Designing an antibody Fv against monkeypox virus profilin

The target is profilin from monkeypox virus: MAEWHKIIEDISKNNKFEDAAIVDYKTTKNVLAAIPNRTFAKINPGEVIPLITNHNILKPLIGQKFCIVYTNSLMDENTYAMELLTGYAPVSPIVIARTHTALIFLMGKPTTSRRDVYRTCRDHATRVRATGN

The starting Fv, numbered sequentially along each chain, is: VH: QVQLQQSGPRLVRPSQTLSLTCAISGDSISTNTAFWSWIRQSPSRGLEWLGRTLANFPELNDYAVSVKSRITVNPDTSRNQFTLQLNSVTPEDTALYYCARELIEYLVFDIWGQGTLVTVSS VL: QSALTQPASVSGSPGQSITISCTGTSSDMGDGTAVSWYQQHPDKAPKVLLYEDDERPSGVSSRFSGSKSGNTASLTISGLQAEDQADYHCSSRGFNTPVVFGGGTKLTVL

All structures and outcomes here are predictions from a structural model, plausible but never measured.

What happens with heavy-chain N32→L + E105→D and light-chain E52→Y? The design ranks far lower than the start, which remains the reference, the best design so far. In the reference, N32 hydrogen-bonds to the backbone of target V69, E105 lies against target Y70 and R114, and E52 forms a salt bridge with that arginine. Leucine lacks a polar side chain, aspartate is shorter and tyrosine is uncharged. Each could matter, but the variant has no reliable pose to inspect.

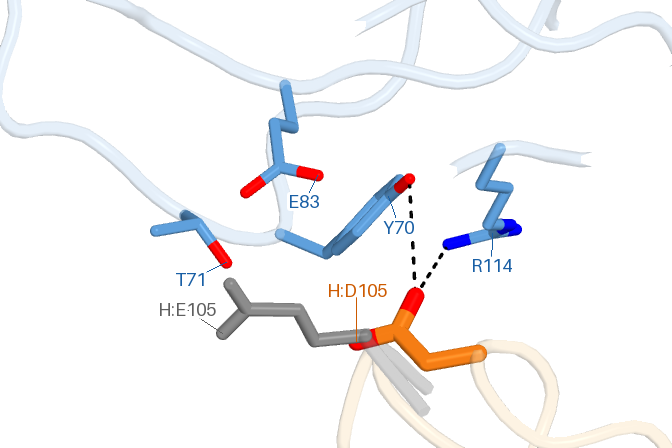
Heavy-chain E105→D near target Y70, E83 and R114, with the old side chain gray, the new one orange and target residues blue. Only one of the repeated predictions is pictured each time, with dashes for its possible hydrogen bonds; a bond that most other predictions lack is treated as absent in the text.

How does heavy-chain N56→G fare with light-chain G32→S + F95→R? The set is predicted to be neutral, so the reference stands. The pose shifts, and R95 only grazes target P110 and T111, whereas phenylalanine rests on target L85, P93 and R114. S32 in CDR-L1 meets target K16 and T112, trading a backbone hydrogen bond with T111 for bonds with S113. Heavy-chain F35 now covers target L85, so gains may offset losses.

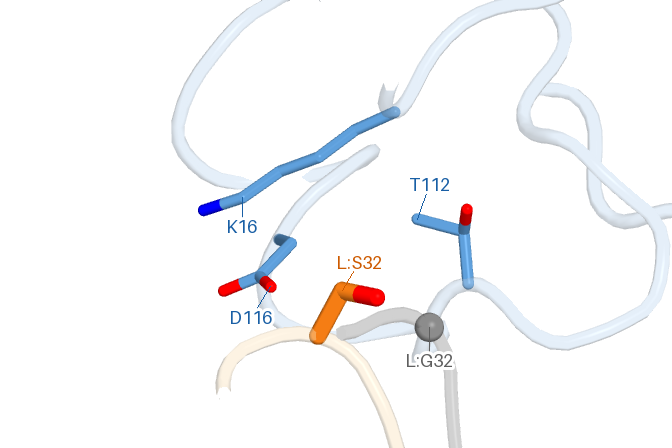
Light-chain G32→S near target K16, T112 and D116, with the old binder overlaid on the new pose.

What if light-chain G32→S + F95→R comes with heavy-chain S30→N instead? The Fv is predicted to bind far worse. It cannot be placed with confidence, although S30 in CDR-H1 has no steady target contact to lose. The contacts do not explain the difference from the previous trial.

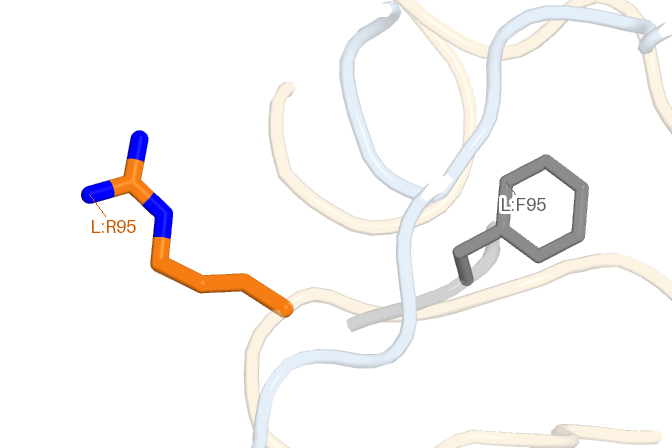
Light-chain F95→R, with the old binder overlaid on the new pose.

Where does heavy-chain F57→V + I104→M with light-chain D31→T + E52→W rank? It falls far below the reference, with no dependable pose. F57 in CDR-H2 normally lies against target K59 and I68, and I104 in CDR-H3 against target Y70, while D31 only brushes target T111. Reshaping those hydrophobic contacts or removing the charge of E52 could be responsible.

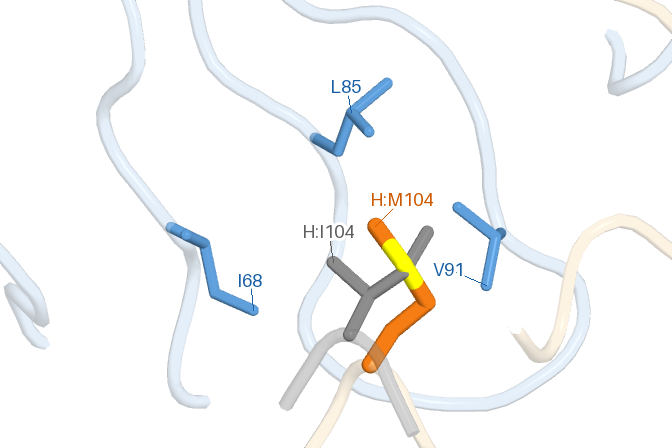
Heavy-chain I104→M near target I68, L85 and V91, with the old binder overlaid on the new pose.

What comes of heavy-chain E59→W with light-chain G32→S + G94→L? The modelled interaction gets stronger, and this design becomes the reference. Two positions without steady contacts now reach the target: W59 in CDR-H2 hydrogen-bonds to the backbone of target G87, and L94 in CDR-L3 rests on target T111. Tryptophan offers a hydrogen-bond donor that glutamate lacks, and leucine adds nonpolar surface. S32 loses glycine's backbone bond with target T111 and makes only light contacts. No single replacement can take the credit.

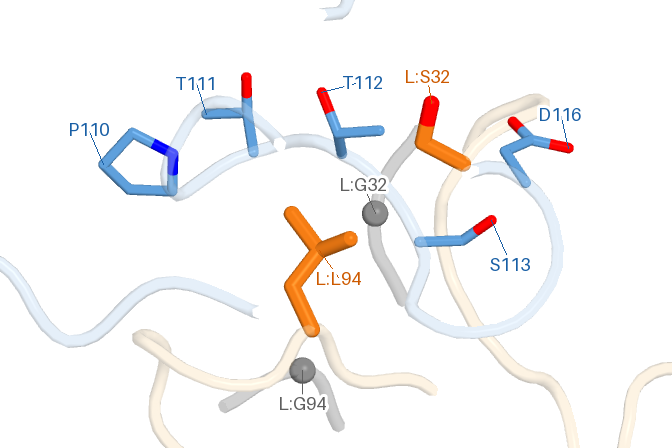
Light-chain G32→S + G94→L beside target P110 to S113 and D116.

Does heavy-chain S30→N + L54→F + L107→N change the ranking? It stays about level, and the reference is kept. The larger F54 in CDR-H2 reaches target I68, while positions 30 and 107 still make no steady contact. Light-chain D54 and E55 lose their salt bridges to target R115, which may cancel the added packing.

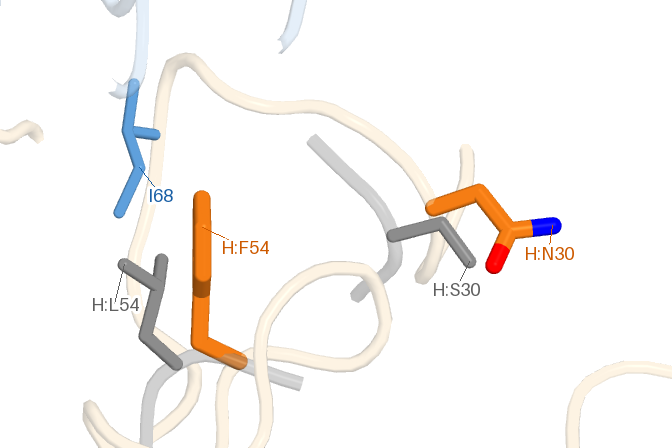
Heavy-chain L54→F + S30→N with target I68.

How about heavy-chain I29→V with light-chain R93→T + F95→R? This is predicted to be strongly deleterious, and no trustworthy pose emerges. Of the original residues, only F95 steadily touches the target, at L85, P93 and R114. Losing its ring may contribute, but the earlier neutral trial shows that this loss can be tolerated.

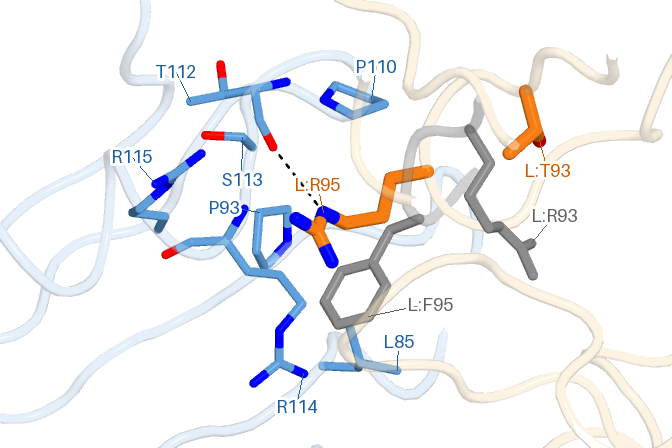
Light-chain F95→R + R93→T near target L85, P93, P110 and R114.

What do heavy-chain T33→F + L60→S and light-chain E52→W do together? The modelled interaction gets much weaker, leaving the placement uncertain. T33 and L60 only skim the target in the reference, whereas E52 in CDR-L2 pairs with target R114 and lies against R115. A bulky, neutral ring plausibly suits those arginines less than an acid does, though its effect is not isolated.

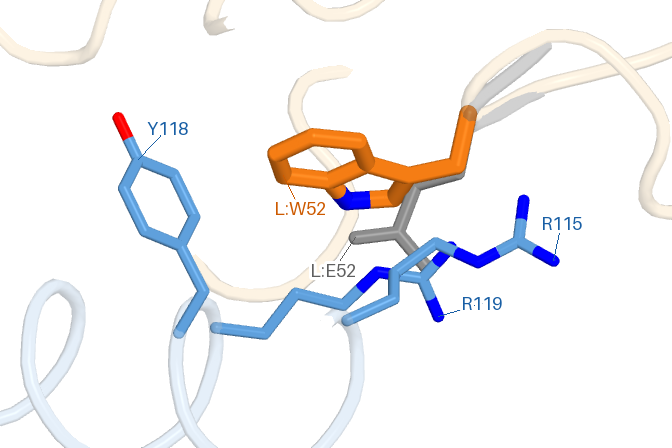
Light-chain E52→W near target R115, Y118 and R119, with the old binder overlaid on the new pose.

What is the result of heavy-chain I29→V with light-chain D31→E + R93→T + F95→R? The design ranks far lower and has no reliable pose. This repeats an earlier combination with a longer acid at light-chain position 31. That position has no steady target contact in the reference, and lengthening it does not rescue the set.

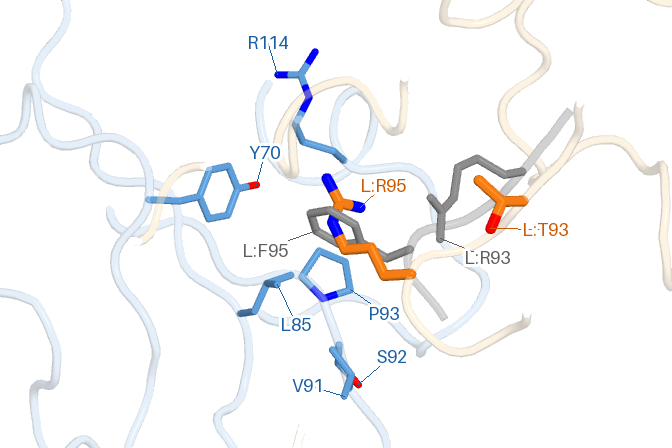
Light-chain F95→R + R93→T near target Y70, L85, P93 and R114.

Which way does heavy-chain N32→I + W59→E with light-chain L94→Q move the prediction? The Fv is predicted to bind far worse, and its position is unresolved. In the reference, N32 sits against target I68, W59 bonds to target G87 and L94 rests on target T111. Glutamate cannot donate tryptophan's hydrogen bond and glutamine is more polar than leucine, so both acquired contacts may suffer. Branched isoleucine may also fit poorly in CDR-H1.

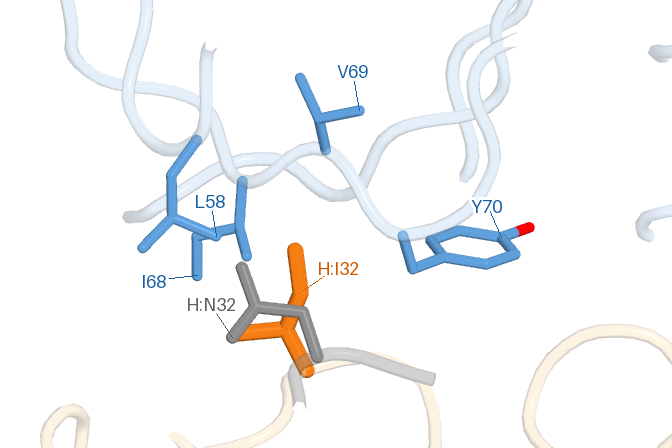
Heavy-chain N32→I near target L58, I68, V69 and Y70.

What should we expect from heavy-chain N32→R + L54→F with light-chain S32→G + L94→G? The modelled interaction is much weaker, without a dependable pose. The glycines remove the packing of L94 on target T111 and the small serine side chain nearby. A long, charged arginine may be awkward beside target I68. F54 is a less likely cause, having been tolerated before.

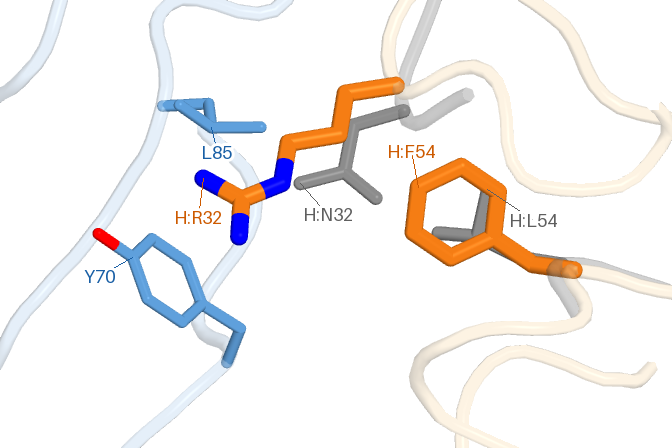
Heavy-chain N32→R + L54→F near target Y70 and L85, with the old binder overlaid on the new pose.

How does heavy-chain S30→N + L54→F + L107→N + V108→A compare? It ranks slightly higher, and all four replacements enter the reference. F54 again reaches target I68, and N107 now brushes target R114. Only V108→A separates this design from the earlier neutral set, yet neither valine nor alanine steadily contacts the target. Its small effect may be indirect, perhaps through the shape of CDR-H3.

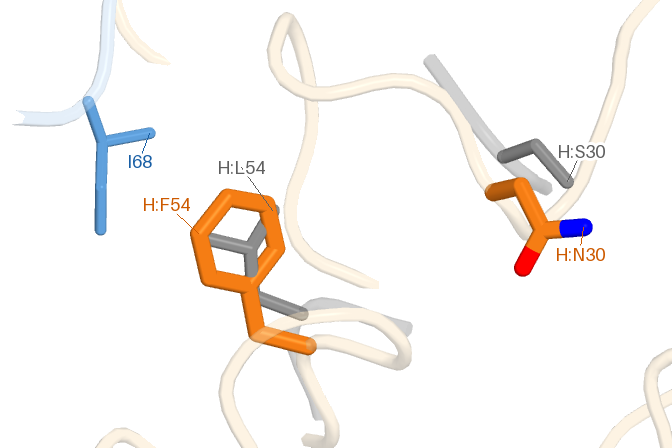
Heavy-chain L54→F + S30→N with target I68.

What follows from heavy-chain F57→L + I104→K with light-chain E52→V + N96→F? The combination is predicted to be strongly deleterious. It shrinks the side chain on target K59 and I68, puts a charge where isoleucine meets target Y70, removes the acid paired with target R114 and adds bulk beside target V91. With no credible pose, these possible causes cannot be separated.

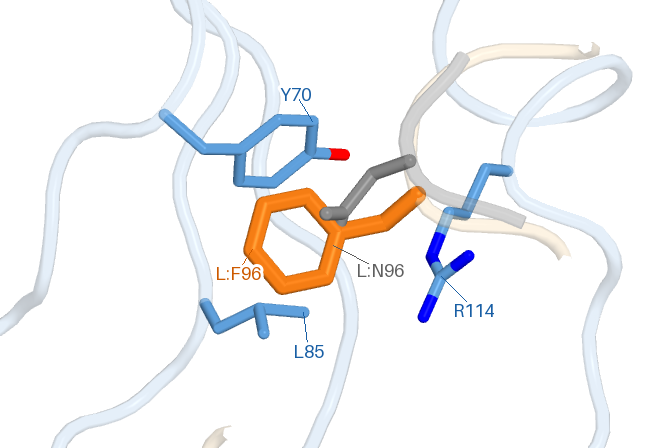
Light-chain N96→F near target Y70, L85 and R114, with the old binder overlaid on the new pose.

And heavy-chain F54→W + F57→Y + W59→Q with light-chain D54→Q? This design is predicted to bind worse, so the reference holds. Both new aromatics keep the old contacts, and W54 adds target L85. However, Q59 no longer reaches target G87, and light-chain Q54 gives up the salt bridge to target R115. Light-chain E52 and E55 also lose their salt bridges, suggesting that extra packing does not repay the lost charge pairing.

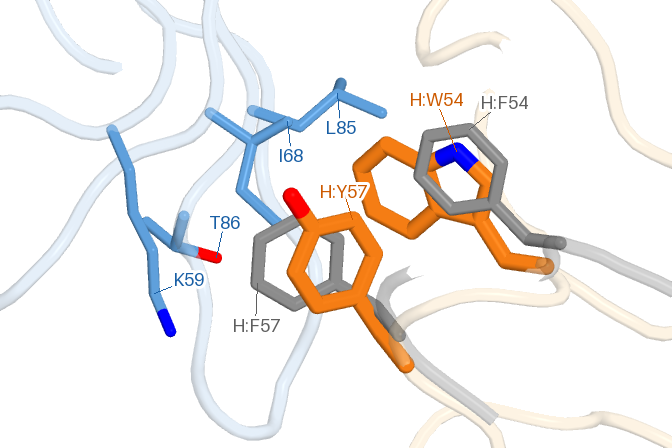
Heavy-chain F57→Y + F54→W near target K59, I68, L85 and T86.

What happens with heavy-chain I29→V and light-chain D31→E + F95→R? The set is predicted to be beneficial and becomes the reference. V29 and E31 make no steady contact, and R95 merely grazes target T111, so the gain probably comes from the accompanying shift in pose. Heavy-chain F35 takes over target L85 from light-chain F95, and heavy-chain W59 and L60 engage target G87. Heavy-chain E105 escapes the like charge of target E83, although light-chain E52 loses its salt bridge to target R114. The much lower-ranked version of this set also had light-chain R93→T, which hints that R93 matters, but it was built on a different reference.

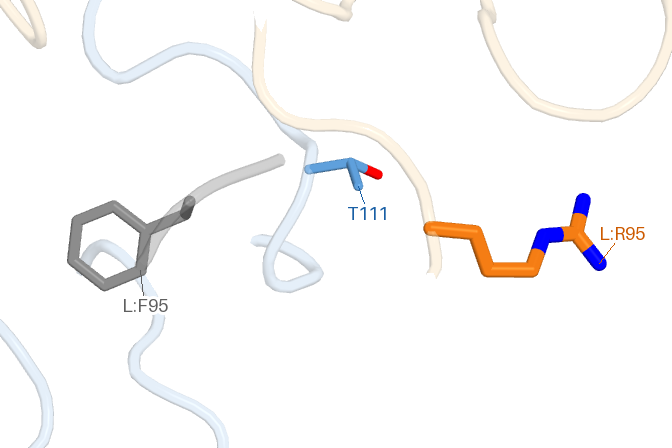
Light-chain F95→R near target T111, with the old binder overlaid on the new pose.

This design is the best overall and ranks far above the start, with moderate confidence in its predicted interface. It carries heavy-chain I29→V + S30→N + L54→F + E59→W + L107→N + V108→A and light-chain D31→E + G32→S + G94→L + F95→R.

Its sequence is: VH: QVQLQQSGPRLVRPSQTLSLTCAISGDSVNTNTAFWSWIRQSPSRGLEWLGRTFANFPWLNDYAVSVKSRITVNPDTSRNQFTLQLNSVTPEDTALYYCARELIEYNAFDIWGQGTLVTVSS VL: QSALTQPASVSGSPGQSITISCTGTSSDMGESTAVSWYQQHPDKAPKVLLYEDDERPSGVSSRFSGSKSGNTASLTISGLQAEDQADYHCSSRLRNTPVVFGGGTKLTVL

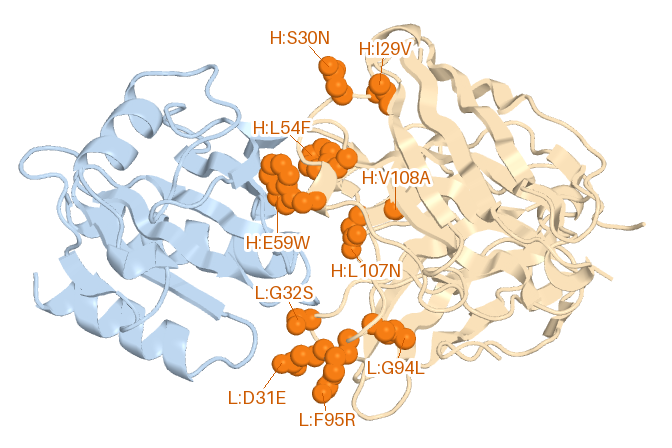
The final complex, with the target pale blue, the binder pale orange and side chains that differ from the start as orange spheres.

What, then, does this target want? The predictions favor aromatic and aliphatic heavy-chain residues over its largely nonpolar patch: F54 and F57 on target I68, F35 on target L85, I104 on target Y70 and L85, and L60 on target G87, Y88 and V91. They also favor a small, polar heavy-chain N32 beside target I68, and heavy-chain W59 as a hydrogen-bond donor to target G87.

On the light chain, they favor acids around target R115, with D54 and E55 forming salt bridges and E52 lying alongside, while heavy-chain E105 makes a backbone hydrogen bond with target R114. A small light-chain S32 fits against target K16, T112 and S113, and light-chain R93 rests on target T111.

The predictions argue against neutralizing light-chain E52 or D54, and against replacing light-chain R93 or heavy-chain N32, F57, W59 or I104, although each was changed only in combination. Light-chain F95→R depends on its company: the designs that tolerate it shift so that heavy-chain F35 covers target L85.